Nanobody mutations against thioredoxin

Target, thioredoxin: MPTVELTKDNFEETVTGSEIVLIDFWAAWCGPCRMFGPVYEKAAARHSDIVFGKVDTEAQPELAGAFQISSIPTLMAVRDRTVLYSQPGALPPQALEDLIGRIRAVDMDDVRRQAAGSRGAK

Starting nanobody (numbered sequentially, not by an antibody scheme): EVQLVESGGGLVQPGGSLTLSCAASGSTSRINLMAWYRQAPGKKRELVAGINRNGITVYMDSVKGRFTISRDNAKNSVYLQMNSLRAEDTAVYYCAAKDRGGTRMKYWGQGTLVTVSS

Nothing here was measured experimentally; all structures and binding effects are computational predictions.

1. The binder's Val58 to Ile mutant, in CDR2, showed much poorer predicted binding than the starting design. Val58 had rested against target Trp29, Cys30 and Pro32, whereas the mutant could not be placed on the target with confidence. Ile adds only one carbon, which suggested that this patch was sensitive to side-chain shape. The starting design remained the current lead.

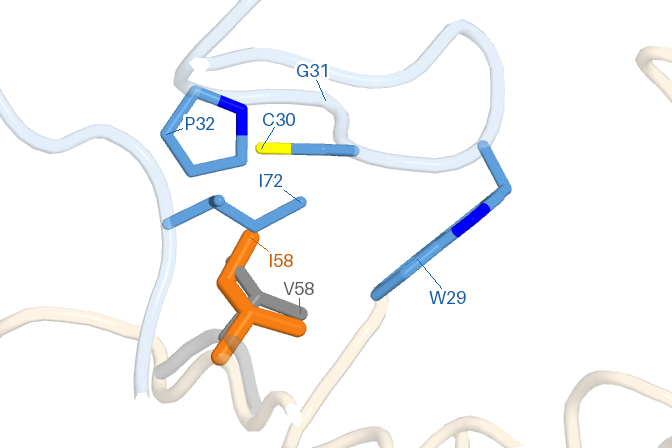
Val58 to Ile, with the old side chain in gray, the new one in orange, and target residues including Trp29, Cys30 and Pro32 in blue. Only one of the repeated predictions is pictured each time, with dashes for its possible hydrogen bonds; a bond that most other predictions lack is treated as absent in the text.

2. Taken on its own, Ile56 to Trp in CDR2 appeared to strongly disfavor binding in the prediction. Ile56 had lain against target Thr57, Ser71 and Ile72; with Trp, no reliable binding geometry emerged. The indole ring may have been too bulky for the space between those loop residues. Ile56 was kept.

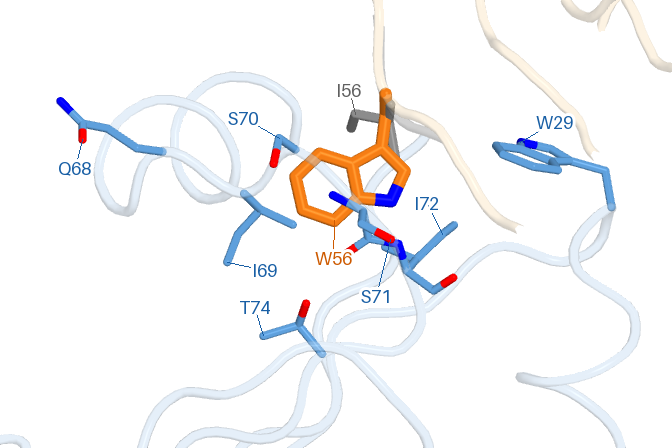
Ile56 to Trp, with the mutant laid onto the earlier design's pose, near target Ile69, Ser70, Ser71 and Ile72.

3. Note re Ile56 to Gln in CDR2 with Thr103 to Asp in CDR3: the pair greatly weakened predicted affinity. In the current lead, Ile56 met target Thr57, Ser71 and Ile72, and Thr103 touched target Ala28. The mutant's placement was uncertain. Added polarity at either packing contact could have been costly, but the two effects could not be separated, and both mutations were dropped.

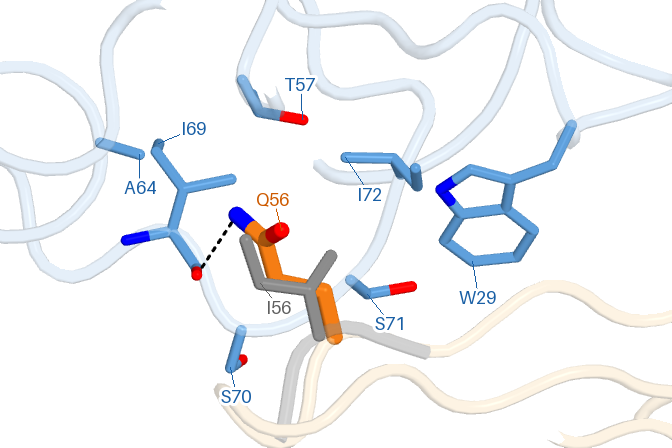
Ile56 to Gln, shown with target Thr57, Ile69, Ser71 and Ile72.

4. The Leu33 to Tyr mutant, in CDR1, showed far poorer modelled binding. Leu33 had packed against target Trp29, and no dependable complex was obtained with Tyr. Aromatic rings can stack well, but there may have been too little room for a ring beside this tryptophan. The current lead stood.

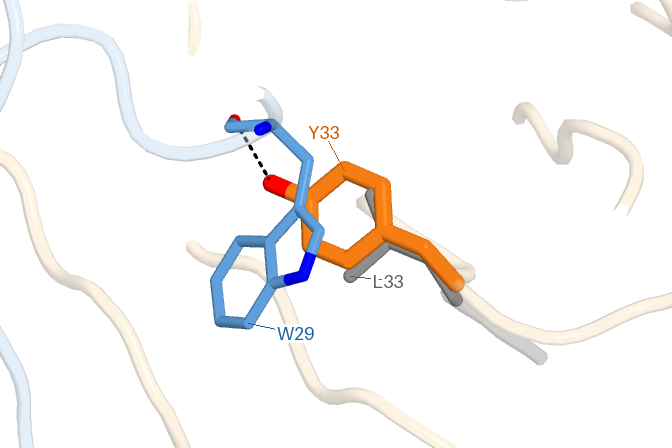
Leu33 to Tyr beside target Trp29.

5. Taken together, Asn52 to Arg in CDR2 and Gly102 to Asp in CDR3 were predicted to disfavor binding heavily. Asn52 had touched target Trp29 and hydrogen-bonded to target Glu58, while Gly102 had no consistent partner. The mutant gave no trustworthy pose, so the loss could not be assigned to either new charge. Neither was retained.

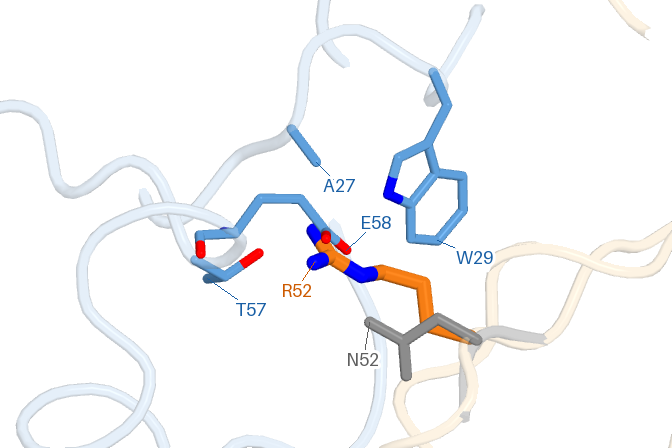
Asn52 to Arg, with the mutant superposed on the earlier design's pose, near target Trp29, Thr57 and Glu58.

6. Note re binder Thr57 to Gln with Val58 to Met, both in CDR2: predicted affinity improved. Gln57 preserved the backbone-to-backbone hydrogen bonds with target Ser70 and Ile72, gave up a further bond to the Ser70 backbone, and gained packing against target Ser71. Met58 covered target Trp29, Cys30 and Pro32 as Val had, perhaps fitting more easily through its flexibility. Elsewhere, binder Thr103 lost touch with target Ala28. Neither mutation could be credited alone, and the double mutant became the current lead.

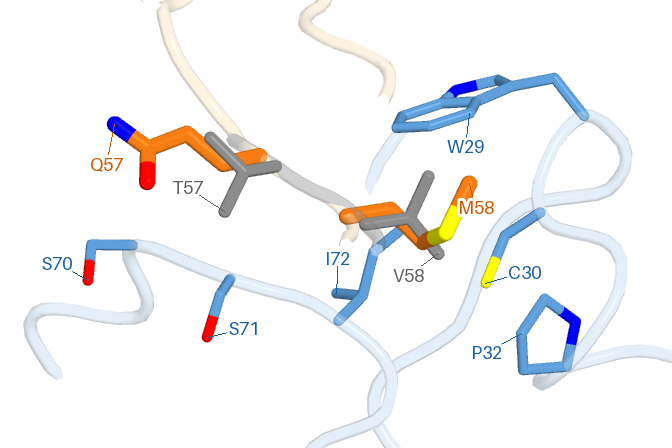
Binder Thr57 to Gln and Val58 to Met, with target Trp29, Cys30, Pro32, Ser70, Ser71 and Ile72.

7. The Asn54 to Ile mutant, in CDR2, showed poorer computed binding. Asn54 had only grazed target Pro61, while Ile packed against it. The contacts did not explain the decline, and an added hydrophobic contact evidently did not guarantee a gain. Asn54 stayed.

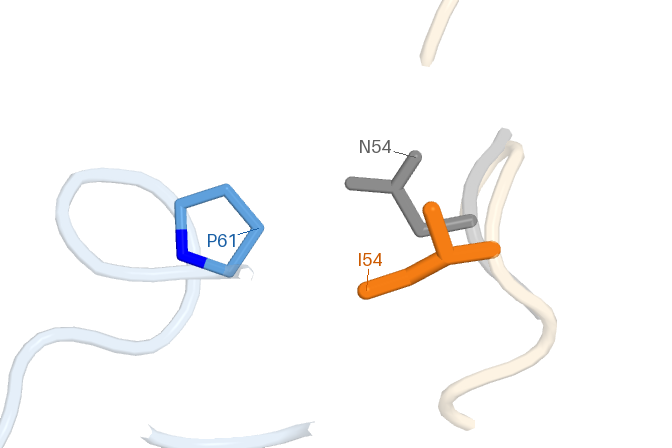
Asn54 to Ile next to target Pro61.

8. Taken as a pair, Met58 to Ile in CDR2 and Asp99 to Glu in CDR3 appeared to sharply disfavor modelled binding. Met58 had covered target Trp29, Cys30 and Pro32, and Asp99 had made no lasting contact. The mutant had no well-defined pose. Mutant 1 cast suspicion on Ile58, though this pair alone could not establish the cause. Both were discarded.

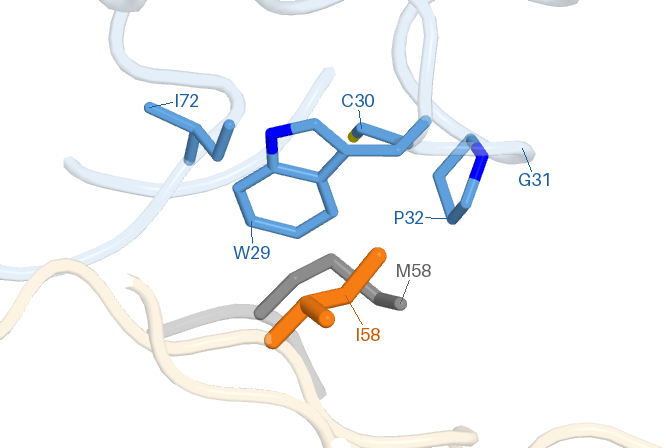
Met58 to Ile, with target Trp29, Cys30, Gly31, Pro32 and Ile72.

9. Note re Asn52 to Tyr: predicted affinity weakened. Where Asn had engaged target Trp29 and Glu58, Tyr hydrogen-bonded to target Asp110 and lay against Asp110 and Val111, with the nanobody in a different pose. These contacts therefore did not add to the existing interface, where the ring probably fitted badly. The current lead was unchanged.

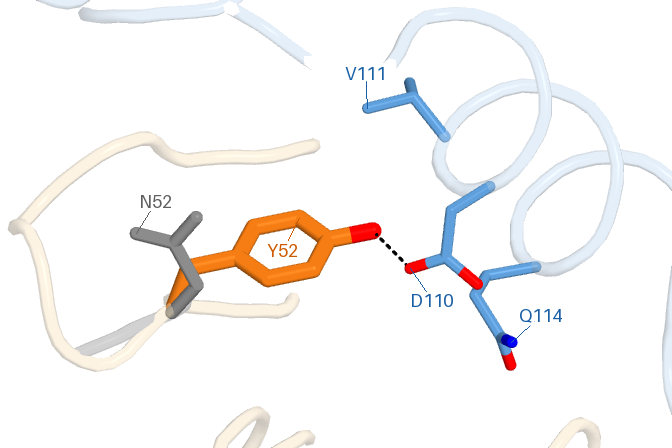
Asn52 to Tyr, with the old binder laid onto the new pose, near target Asp110, Val111 and Gln114.

10. The Met58 to Ile single mutant showed much poorer predicted binding. The packing of Met against target Trp29, Cys30 and Pro32 gave way to a complex too uncertain to interpret. Ile58 was thus enough to produce a loss like that of mutant 8 without Glu99. Met58 was retained.

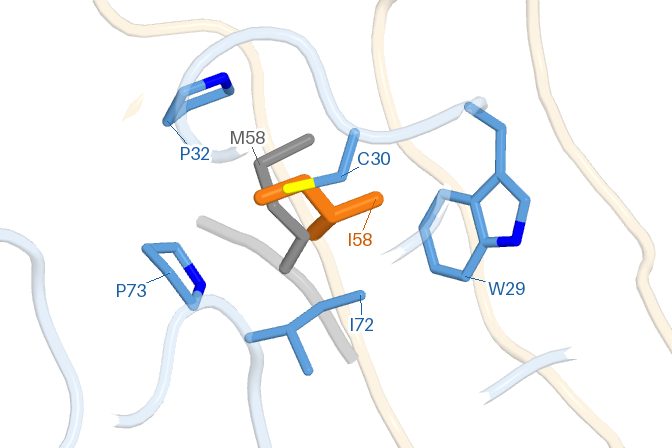
Met58 to Ile among target Trp29, Cys30, Pro32, Ile72 and Pro73.

11. Taken on its own, Asn52 to Ser appeared to strongly disfavor computed binding. No convincing pose remained, and the mutation was dropped. Ser is polar like Asn but shorter, so it may have been unable to both touch target Trp29 and reach a hydrogen-bond partner such as target Glu58, as Asn had done.

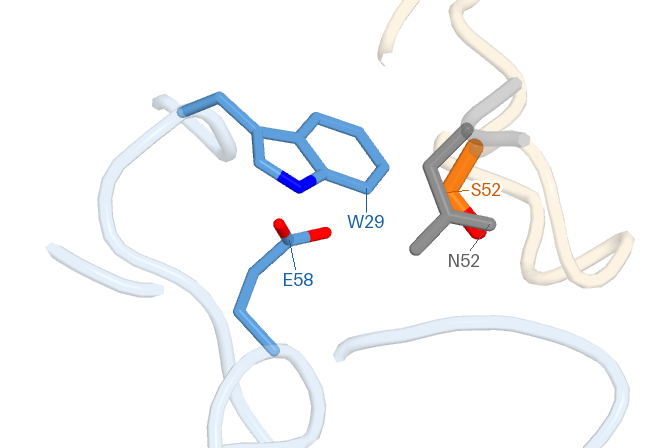
Asn52 to Ser, with target Trp29 and Glu58.

12. Note re Met58 to Leu: modelled affinity for the target fell. Leu still met target Trp29, Cys30 and Pro32, but binder Asn52 no longer packed against Trp29, nor binder Gln57 against target Ser71. The branched side chain may have shifted CDR2 enough to loosen its neighbors. Met stayed in the current lead.

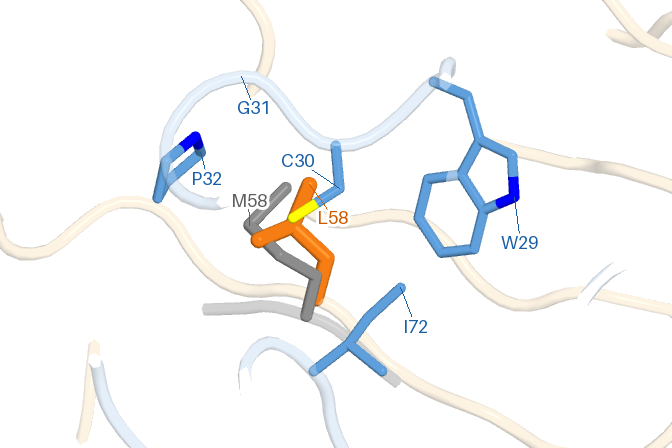
Met58 to Leu near target Trp29, Cys30, Pro32 and Ile72.

13. The Asn52 to Arg single mutant showed far poorer predicted binding. Asn had contacted target Trp29 and Glu58, and the Arg complex could not be modelled reliably. A salt bridge to Glu58 was chemically plausible, but Arg was probably too long for the site. This mutation was sufficient for a loss like that in mutant 5, and it was not kept.

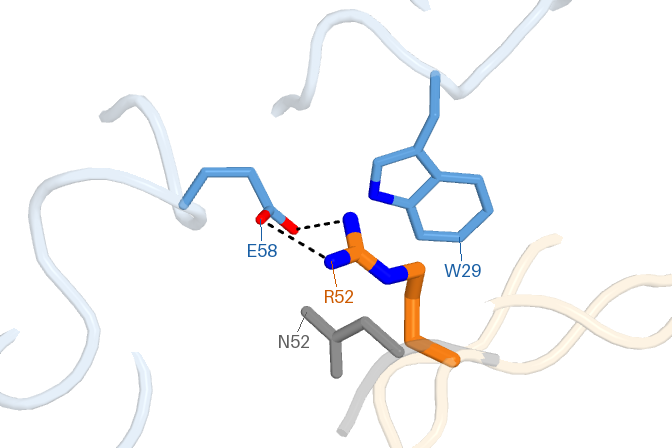
Asn52 to Arg beside target Trp29 and Glu58.

14. By itself, Met58 to Trp appeared to disfavor binding severely in the prediction. The mutant found no clear seat on the target. A broad, rigid ring presumably could not follow the surface of target Trp29, Cys30 and Pro32 as the slender Met had. The current lead held.

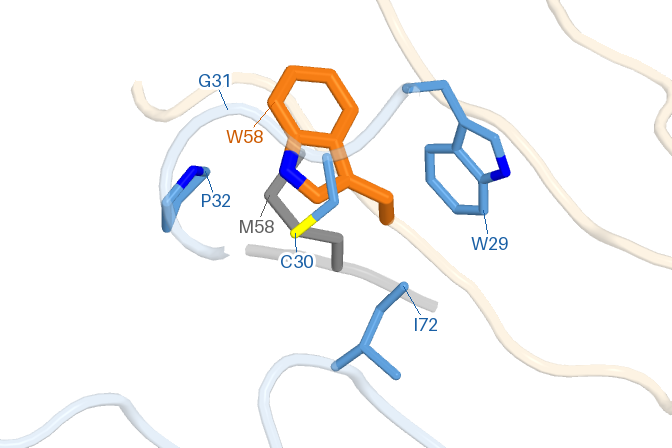
Met58 to Trp, with target Trp29, Cys30, Gly31 and Pro32.

15. Note re Leu33 to Val in CDR1: predicted affinity improved greatly. Val packed against target Trp29 as Leu had, and binder Thr103 regained its contact with target Ala28. Given the result with Tyr, a smaller side chain here may have let the nanobody settle more closely around Trp29. The mutant became the current lead, carrying Val33, Gln57 and Met58.

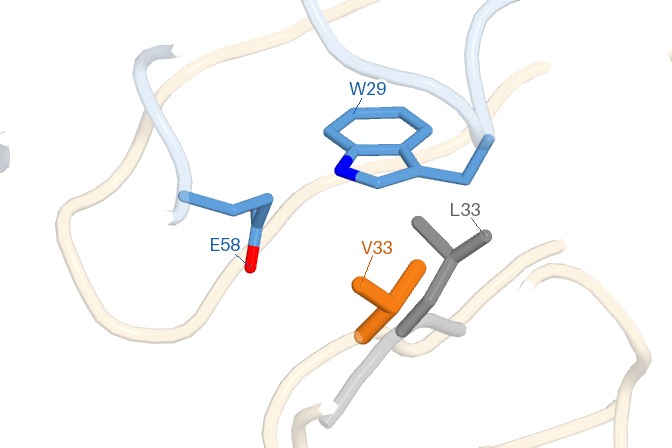
Leu33 to Val, with target Trp29 and Glu58.

16. The Met58 to Ile mutant, now on the Val33 background, showed much poorer computed binding. This time a pose was resolved, in which Ile retained the contacts with target Trp29, Cys30 and Pro32 and added target Ile72. Those contacts did not account for the loss, but it agreed with each earlier Ile58 result. Met58 was kept.

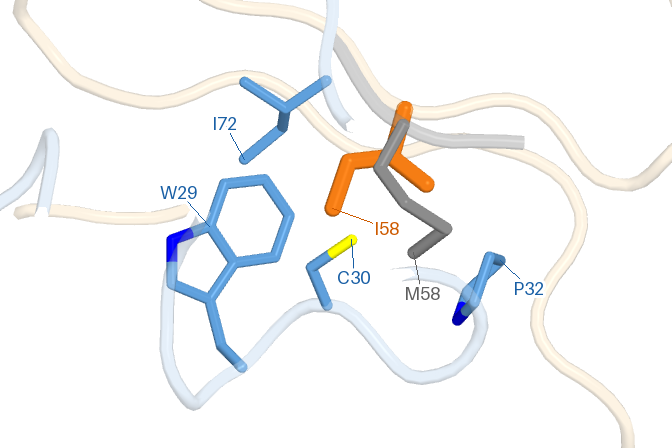
Met58 to Ile beside target Trp29, Cys30, Pro32 and Ile72.

17. Taken on its own, Asn52 to Gln appeared to favor modelled binding. Gln still lay against target Trp29, but exchanged the hydrogen bond to target Glu58 for bonds to target Trp29 and Thr57. Glu58 in turn gained a salt bridge from binder Lys98 and packing from binder Arg100, while binder Ile56 reached target Ile69. The extra methylene probably carried the amide to new partners without the bulk of Tyr or the length and charge of Arg. Gln52 joined the current lead.

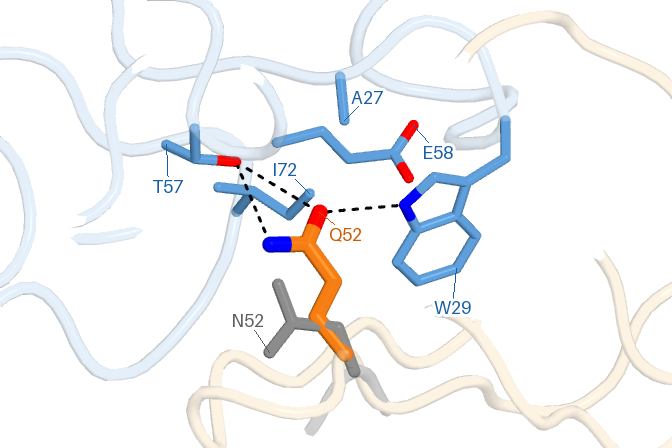
Asn52 to Gln among target Ala27, Trp29, Thr57 and Glu58.

18. Note re Arg100 to Lys in CDR3: predicted affinity stayed about as it was. Arg had packed against target Glu58 and hydrogen-bonded to its backbone; Lys kept only the packing. That bond therefore seemed to contribute little, at least with another long, positive side chain in place. Arg100 remained.

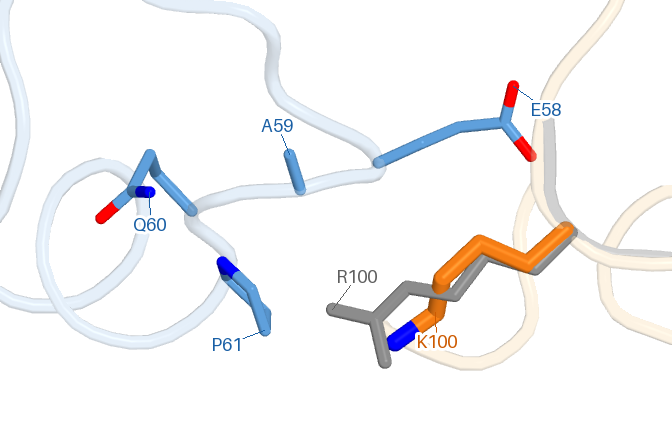
Arg100 to Lys, with target Glu58, Ala59, Gln60 and Pro61.

19. The Gly102 to Glu mutant, in CDR3, showed poorer predicted binding. Gly had brushed target Ala28, Trp29 and Glu58, and the new Glu only skimmed Glu58. Binder Lys98 lost its packing against Trp29, binder Arg100 its packing against Glu58, and binder Gly101 its backbone hydrogen bond to Glu58. Charge repulsion or the loss of glycine's flexibility may have displaced the loop. Gly102 was retained.

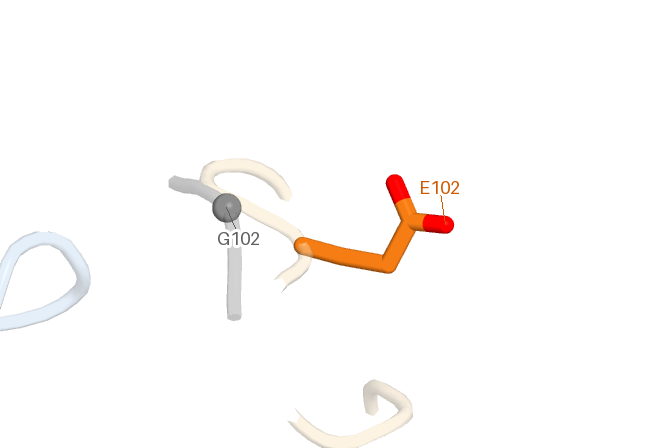
Gly102 to Glu, with no target residue near enough to be drawn.

The best design overall was mutant 17, which carried Leu33 to Val, Asn52 to Gln, Thr57 to Gln and Val58 to Met. Its predicted binding was far better than that of the starting nanobody, and its interface was modelled with confidence.

Final nanobody: EVQLVESGGGLVQPGGSLTLSCAASGSTSRINVMAWYRQAPGKKRELVAGIQRNGIQMYMDSVKGRFTISRDNAKNSVYLQMNSLRAEDTAVYYCAAKDRGGTRMKYWGQGTLVTVSS

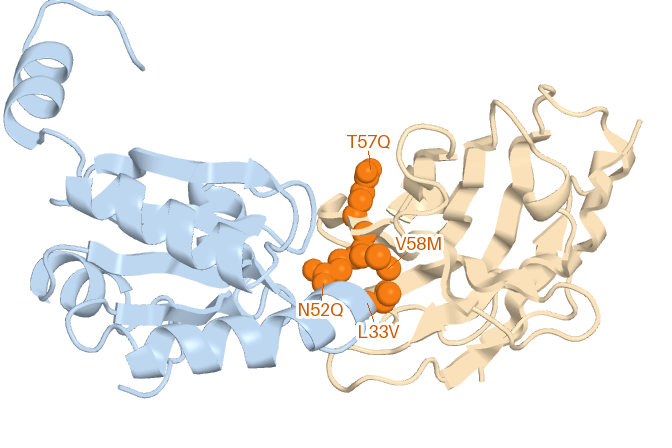
The whole final complex, with the target in pale blue, the binder in pale orange, and side chains that differ from the start as orange spheres.

The predictions favored a binder that fitted closely around target Trp29, which was contacted by binder Val33, Gln52, Met58, Lys98 and Met105. Binder position 33 did best with a small aliphatic side chain. Position 52 favored a neutral amide, Gln over Asn. At position 58, facing target Trp29, Cys30 and Pro32, flexible Met beat Leu, Ile and Trp, although its advantage over Val was never separated from the Gln57 mutation.

On one side, binder Ile56 supplied aliphatic packing against target Thr57, Ile69, Ser71 and Ile72, and binder position 57 paired its backbone with target Ser70 and Ile72 as either Thr or Gln. On another, target Glu58 was held by binder Asn32, Lys98, Arg100 and Gly101, with Lys98 providing the salt bridge and Lys serving about as well as Arg at 100. Binder Met60 and Thr103 added packing against target Pro32 and Arg34, respectively.

The predictions disfavored the aromatic replacements tried at binder positions 33, 52, 56 and 58, along with Ser or Arg at 52, Ile at 54 or 58, and Glu in place of Gly102 near target Glu58. Modest adjustments of length and shape at existing contacts gave the predicted gains, while extra bulk or an extra contact did not assure one.